# Tuning an antibody Fv against a DUF427 protein

The starting design was an antibody Fv set against a DUF427 domain-containing protein, which it held largely through CDR-H3 and CDR-L1.

Target: MSKPRLQPGPDHPITITPTGGRVTVTAGGTVVADTANALTLQEASYPPVQYIPLADVDRSLLTRSDKQTYCPYKGDAGYYSLPGAADAVWEYTDPYDAVAGIRGHVAFYPDKVELRIADRTAAG

Starting design: VH: QVQLVQSGAEVKKPGASVKVSCKASGYNSTNYILNWMRQAPGQGLEWMGWIKRYNGDTKYADKFQGRVTFTLDTSISTAYMELSRLRSDDTAVYYCARLTVGPDSWKEYWGQGTLVTVSS VL: DVVMTQSPLSLPVTLGQPASISCRSSQSVTIGNVDMHLHWYLQKPGQSPQLLIYKGSNRASGVPDRFSGSGSGTDFTLKISRVEAEDVGVYYCMQDLQLPHTFGQGTKLEIK

Modelled complex:
Amino acid sequence: MSKPRLQPGPDHPITITPTGGRVTVTAGGTVVADTANALTLQEASYPPVQYIPLADVDRSLLTRSDKQTYCPYKGDAGYYSLPGAADAVWEYTDPYDAVAGIRGHVAFYPDKVELRIADRTAAG
Amino acid sequence: QVQLVQSGAEVKKPGASVKVSCKASGYNSTNYILNWMRQAPGQGLEWMGWIKRYNGDTKYADKFQGRVTFTLDTSISTAYMELSRLRSDDTAVYYCARLTVGPDSWKEYWGQGTLVTVSS
Amino acid sequence: DVVMTQSPLSLPVTLGQPASISCRSSQSVTIGNVDMHLHWYLQKPGQSPQLLIYKGSNRASGVPDRFSGSGSGTDFTLKISRVEAEDVGVYYCMQDLQLPHTFGQGTKLEIK
């Protein structure tokens, strides 16, 4: 039996756009990620989510988890843990076409990390 | 953990305005939407609207359009709801609530409520 | 506005017995039979509302497994398999598919 799949649409819009500013993620005072290349995923009436290139994350702080979840709009999500924060990071490793832009990006539970979006900086 | 602490109870006369504050502590996040609800004495819950922290966008329920304004002061992690031209039927407990969503997570953090009494 | 109608409005229950609360919406609050924009809350006496069930059937963090939600489309049910004293309060369903978001009238659960 296949998992149910939905397409985004007027009832459940999903957009992915460049965040346009510097995004930093810290946990317990330790910098986990620092990027100018984050994406903002806006979904339905939900809070926006920052998707950060995995390449901009300190991989030494990530421990792969066996946890998996499923979103009918995005596909299967896998997880990583941070020190002191189990399953704090998720990744859609093979996202559906409608959200393909988040491939290679991770997102963080906002109650398990401090995530900060700085104002857009002037071009250097 | 996230906590939302609201300003204290207020007594107002008809025609006045009230401004309720909602201060967040525990996290310095910009990834949230703050909802405002109210509950008249002995009544159910009523959604008033929301404000997006990310860009300041607001949505007001049509019933309150033109009388309510949501604002943010991000420097002190505080949101405000201002309701003008108060009537006796605006007497209610006003709540702020913050939603966070993840793939298997839907968490809501509610303020303690602020009683606003409108009487002549 | 989507009207949310709860039944019953008053629910006296014997401690340890099951309880069931119905919520019906004036129009569908489900996308594709799987994305349910229906949530359940409990407001205990003197407290702010707290989330119990989100998206029709998912328990919020810390909610005991005696609480379950089911339904689709316009017809949803919250069940408590064994009522405990701490379950006393007013239960609300809420839809967030259509603006404005709307709540049911509430169901007051009491131990008789």
């Amino acid at each position: 039996m296949s998992k149910p799949r939905l397409q985004p649409g007027p009832d459940h819009p999903i957009t992915i756009t460049p965040t346009g500013g510097r995004v930093t993620v810290t946990a317990g005072g330790t910098v986990v990620a620092d990027t100018a290349n984050a994406l903002t995923l806006q979904e339905a009436s939900y809070p926006p989510v920052q998707y950060i290139p995995l390449a901009d994350v300190d991989r030494s702080l990530l421990t792969r988890s066996d946890k998996q979840t499923y979103c009918p709009y995005k596909g299967d999500a896998g997880y990583y843990s941070l020190p002191g924060a189990a399953d704090a990071v998720w990744e859609y490793t093979d996202p559906y076409d409608a959200v393909a832009g988040i491939r290679g990006h991770v997102a963080f539970y906002p109650d398990k990390v401090e995530l900060r979006i700085a104002d857009r900086t002037a071009a250097g | 953990q996230v906590q939302l602490v609201q300003s204290g109870a207020e007594v107002k006369k008809p025609g006045a305005s009230v401004k309720v504050s909602c201060k967040a502590s525990g996290y310095n996040s910009t990834n949230y939407i703050l909802n405002w609800m109210r509950q008249a004495p002995g009544q159910g819950l009523e959604w008033m609207g929301w404000i997006k922290r990310y860009n300041g966008d607001t949505k007001y329920a049509d019933k309150f359009q033109g009388r309510v304004t949501f604002t943010l002061d991000t420097s002190i992690s505080t949101a405000y709801m201002e309701l003008s031209r108060l009537r006796s039927d605006d007497t209610a407990v006003y709540y702020c609530a913050r939603l966070t969503v993840g793939p298997d997570s839907w968490k809501e953090y509610w303020g303690q409520g602020t009683l606003v009494t409108v009487s002549s | 506005d989507v009207v949310m109608t709860q039944s019953p409005l008053s629910l006296p229950v014997t401690l340890g017995q099951p309880a069931s609360i119905s919520c019906r919406s004036s129009q569908s609050v489900t996308i594709g039979n799987v994305d349910m924009h229906l949530h359940w809350y409990l407001q205990k006496p003197g407290q702010s509302p707290q989330l119990l069930i989100y998206k029709g059937s998912n328990r919020a963090s810390g909610v005991p497994d005696r609480f379950s939600g089911s339904g689709s489309g316009t017809d949803f049910t919250l069940k408590i398999s064994r009522v405990e004293a701490e379950d006393v309060g007013v239960y609300y369903c809420m839809q967030d598919l259509q603006l404005p978001h709307t709540f049911g009238q509430g169901t007051k659960l009491e131990i008789k």

All structures and outcomes here were computed, not measured. Binder residues carry H: (heavy) or L: (light), target residues have no prefix, and numbering is sequential along each chain.

CDR-H3 covered Y46, P47, Y109 and P110, with salt bridges from H:D104 to K67 and H:K107 to D111. CDR-L1 lay against P4, L6, D11, H12 and Y73. Each mutant was compared with the baseline, the best design up to that point.

## Polar contacts on the light chain

L:H101Y replaced a CDR-L3 histidine that grazed S45. In this mutant, the predicted interaction with the target was preserved. The tyrosine hydrogen-bonded to S45, apparently to little advantage, and was not kept.

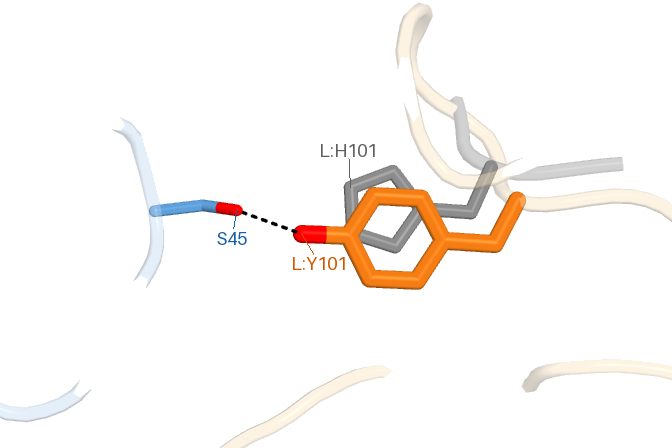
L:H101Y beside S45, with the old side chain gray, the new one orange and target residues blue. Only one of the repeated predictions is pictured each time, with dashes for its possible hydrogen bonds; some don't hold up in repeat predictions, and the text doesn't count them.

L:D35L removed a CDR-L1 aspartate that hydrogen-bonded to H12 and Y73. The target was predicted to find this mutant an unchanged partner. Leucine rested against both rings, perhaps trading polar bonds for comparable packing. The baseline stood.

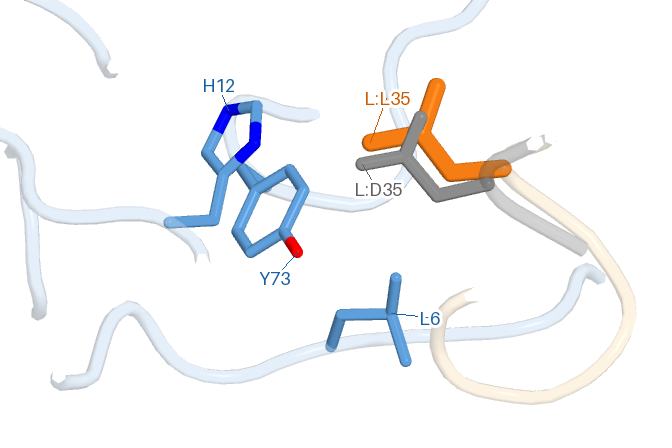
L:D35L with L6, H12 and Y73.

## The heavy chain around P47 and Y109

H:N28R, H:I33M and H:S105Y came together. In CDR-H1, the asparagine had brushed L115 and R116 and the isoleucine had sat on P47; in CDR-H3, the serine had touched Y109. Predicted affinity after these edits improved, and all three entered the baseline.

H:R28 lay against E114 and made a backbone hydrogen bond to R116. The flexible H:M33 spread across S45, Y46 and P47, while H:Y105 added a hydrogen bond to D111. Broader coverage probably helped, though no single edit could be credited.

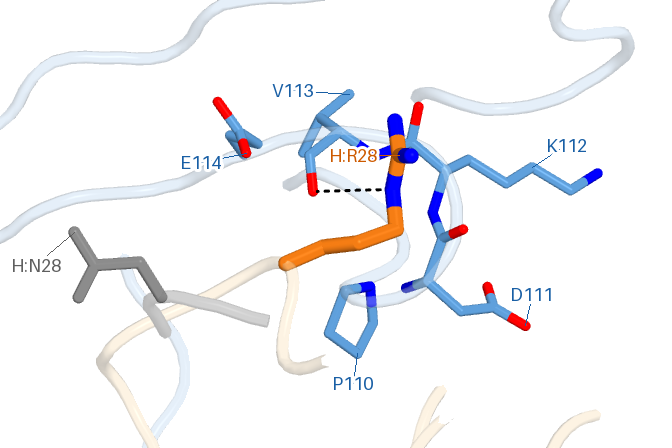
H:N28R near P110 through E114, with the old binder overlaid on the new pose.

H:P103V changed a CDR-H3 proline nestled against Y79, W90 and Y109. For this binder, the edit was computed to be binding-neutral. The pose shifted, valine met Y46, and H:R98 gained a salt bridge to D111, possibly offsetting the lost packing. Proline stayed.

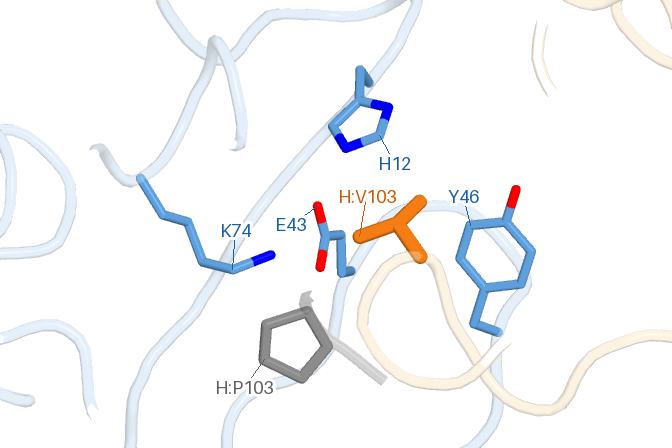
H:P103V near E43 and Y46, with the old binder overlaid on the new pose.

## CDR-L1 beside H12

L:D35I again removed the aspartate bonded to H12 and Y73. By the model's reckoning, this mutant bound as well as the baseline. Isoleucine leaned on P72 and Y73, suggesting, as leucine had, that nonpolar contact could stand in for those bonds. It was not adopted.

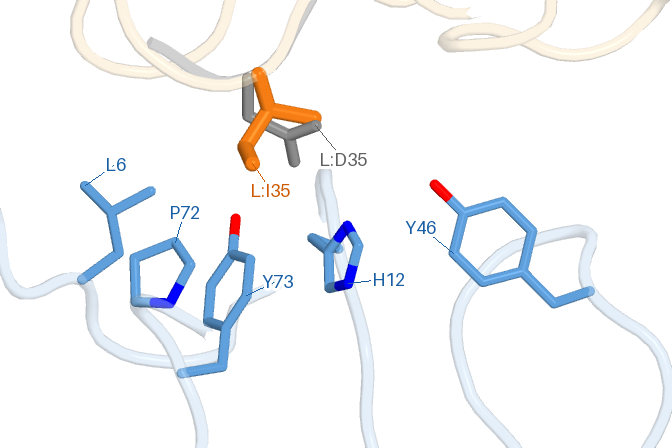
L:D35I with H12, P72 and Y73.

L:H37W enlarged a histidine that only skimmed H12 and Y46. The predicted effect on affinity was detrimental. Tryptophan contacted H12, A44 and Y46, but L:V34 lost L6. The bulky ring may have unsettled the loop despite adding contact, and histidine remained.

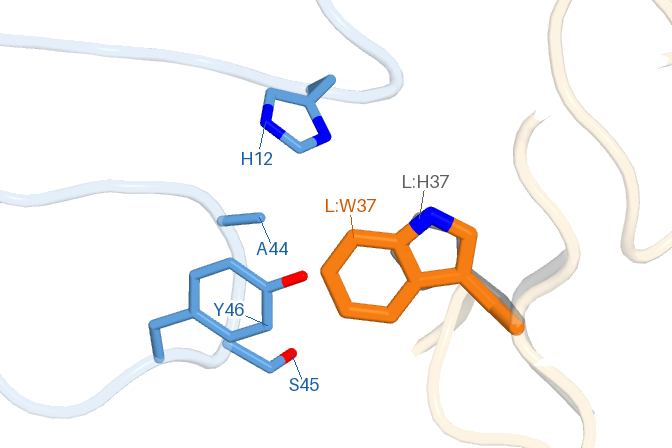
L:H37W among H12, A44, S45 and Y46.

## Around the heavy-chain loops

H:N55H swapped a CDR-H2 asparagine in faint contact with Q42. In this mutant, the modelled interaction was strengthened, making it the baseline. Histidine itself found no lasting partner, so the benefit may have been indirect: H:Y32 settled onto P48 and I117, and H:K52 bonded to the A44 backbone, although H:T30 and H:N31 lost hydrogen bonds.

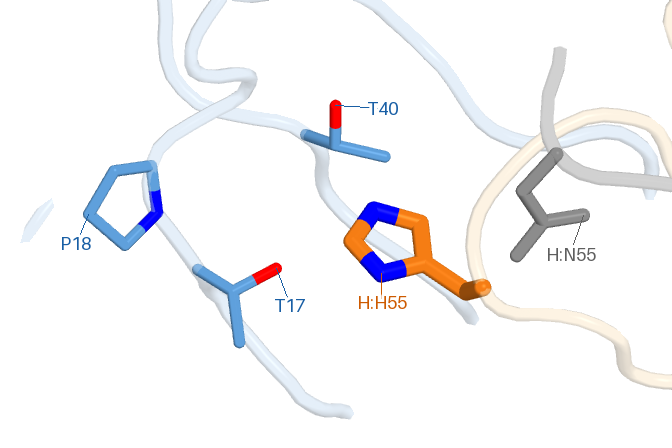
H:N55H near T17, P18 and T40, with the old binder overlaid on the new pose.

H:R28Y, H:Y105D and L:K55L altered the arginine on E114, the tyrosine on Y109 and D111, and a CDR-L2 lysine bonded to Y46. The target was expected to find this partner no tighter or looser. H:D105 kept Y109, while the other two new residues made only glancing contact. Moving a positive charge away from R116 may have balanced the losses. None was retained.

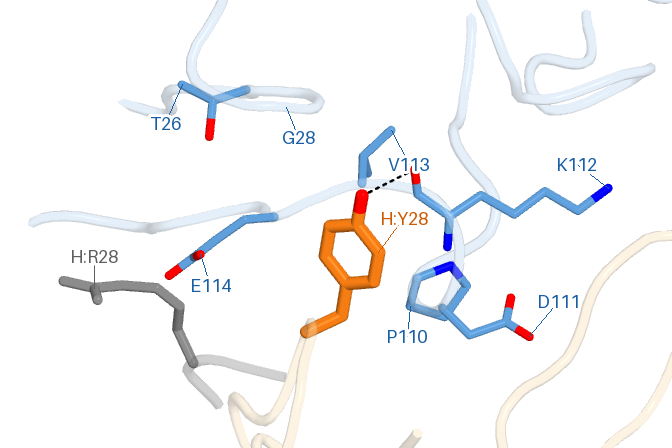
H:R28Y near P110 through E114, with the old binder overlaid on the new pose.

H:M33I and H:Y105S restored two starting residues, replacing the methionine across S45 to P47 and the tyrosine on Y109 and D111. Predicted affinity after this pair was reduced, so the baseline held. Isoleucine reached only P47, serine reached only Y109, and H:Y32 lost its packing. Thinner coverage was a plausible cause.

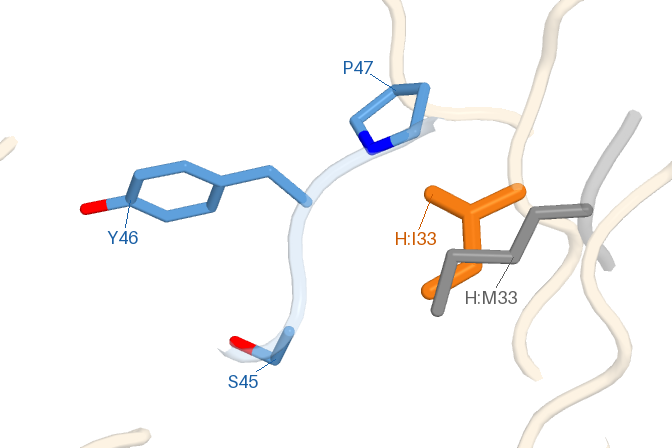
H:M33I against S45, Y46 and P47.

H:R28T, H:M33T and L:V34L changed the arginine on E114, that same methionine, and a CDR-L1 valine on P4 and L6. For this binder, the combination was predicted to hinder binding and was dropped. H:T28 scarcely reached L115, and L:L34 kept the valine's partners. H:T33 touched P47 and bonded to the S45 backbone but lost Y46, again hinting that shorter side chains fit this spot less well.

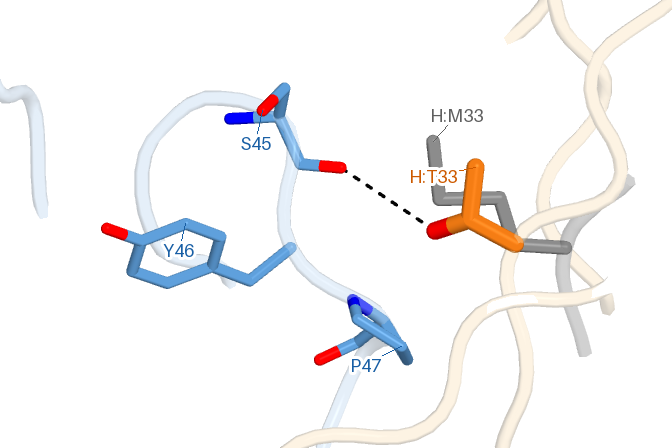
H:M33T against S45, Y46 and P47.

## Contacts with P110, L6 and the S45 loop

H:Y27F and L:G32A edited a CDR-H1 tyrosine resting on P110 and a CDR-L1 glycine grazing L6. By the model's reckoning, the mutant was as good a binder as the baseline. Phenylalanine had no stable contact and alanine still only grazed L6, but new H:R28 packing on D111 and V113 may have compensated. Neither edit was kept.

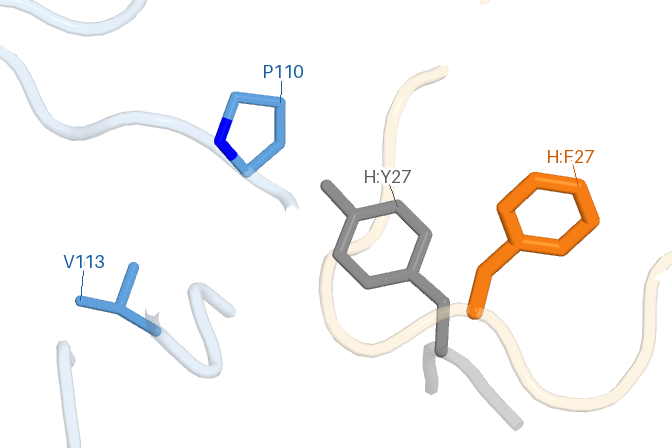
H:Y27F with P110 and V113.

H:W50Y and L:K55L replaced a CDR-H2 tryptophan on S45 and the lysine bonded to Y46. No effect on affinity was predicted, and the baseline stood. Tyrosine still covered S45, suggesting that a smaller aromatic sufficed, and the lysine's lost hydrogen bond again looked dispensable.

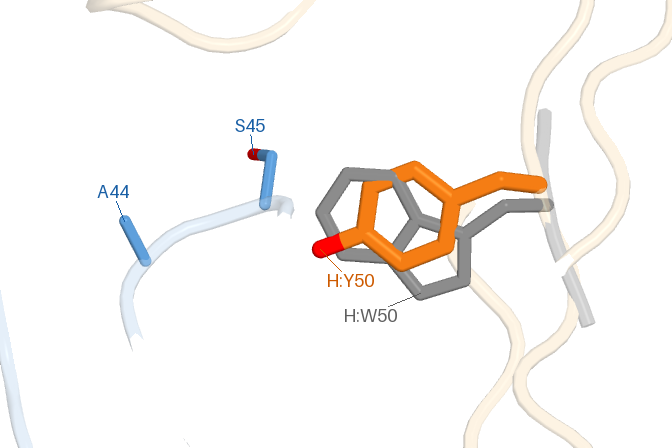
H:W50Y beside A44 and S45.

## The target's N-terminal stretch

L:I31E and L:V34L changed two CDR-L1 residues, the isoleucine on L6 and D11 and the valine on P4 and L6. In this mutant, the computed interaction was weakened, and both edits were discarded. Leucine kept the same partners, while glutamate bonded to H12 and Y73 and L:D35 lost its bond to Y73. An extra acid near D11 and L:D35 may have been costly, though leucine could not be cleared.

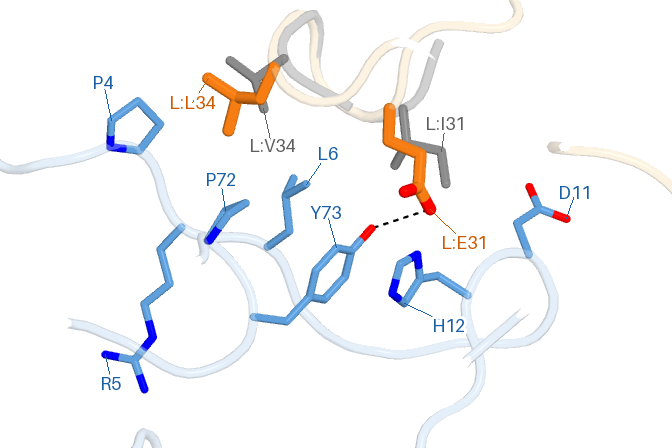
L:I31E and L:V34L with P4, L6, D11, H12 and Y73.

## CDR-H1 and the Y109 patch

H:N31S and H:Y105S replaced a CDR-H1 asparagine with no persistent contact and the tyrosine on Y109 and D111. With both engineered in, the target was predicted to find the Fv a tighter partner, and both were kept.

H:S31 had no regular partner either, and H:S105 touched only Y109. However, H:R28 gained K112 and H:S29 gained P110 and L115, so CDR-H1 may have seated better. Since H:Y105S appeared in both a predicted gain and a predicted loss, its companion edit probably mattered.

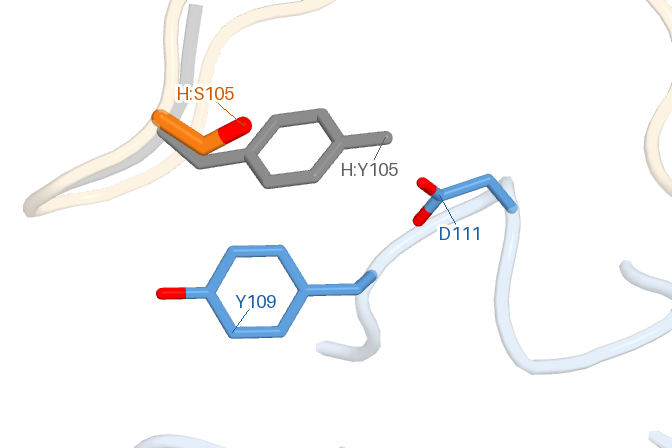
H:Y105S beside Y109 and D111.

## The whole interface

This mutant was the best overall, with predicted binding far better than the start. It carried H:N28R, H:N31S, H:I33M and H:N55H.

Final design: VH: QVQLVQSGAEVKKPGASVKVSCKASGYRSTSYMLNWMRQAPGQGLEWMGWIKRYHGDTKYADKFQGRVTFTLDTSISTAYMELSRLRSDDTAVYYCARLTVGPDSWKEYWGQGTLVTVSS VL: DVVMTQSPLSLPVTLGQPASISCRSSQSVTIGNVDMHLHWYLQKPGQSPQLLIYKGSNRASGVPDRFSGSGSGTDFTLKISRVEAEDVGVYYCMQDLQLPHTFGQGTKLEIK

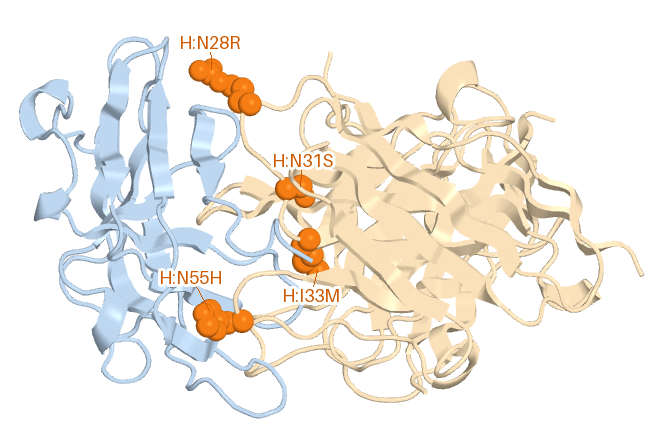
The final complex, with the target pale blue, the binder pale orange and side chains that differ from the start as orange spheres.

The predictions favored a long, flexible, nonpolar side chain at H:33 over Y46 and P47. They also favored arginine at H:28, which ended in a salt bridge with E114, and a small serine at H:31, although these three preferences all came from combined edits. Only histidine at H:55 earned its place alone, and it finished against T17, bonded to the P18 backbone.

CDR-H3 carried the core throughout the baselines, ending with H:L99, H:V101 and H:W106 on the Y46–P47 loop and with H:D104 and H:K107 paired to opposite charges. L:35 accepted either aspartate or an aliphatic residue. The predictions argued against a bulky ring at L:37 and, less certainly, against short branched residues at H:33 or an acid at L:31 together with leucine at L:34.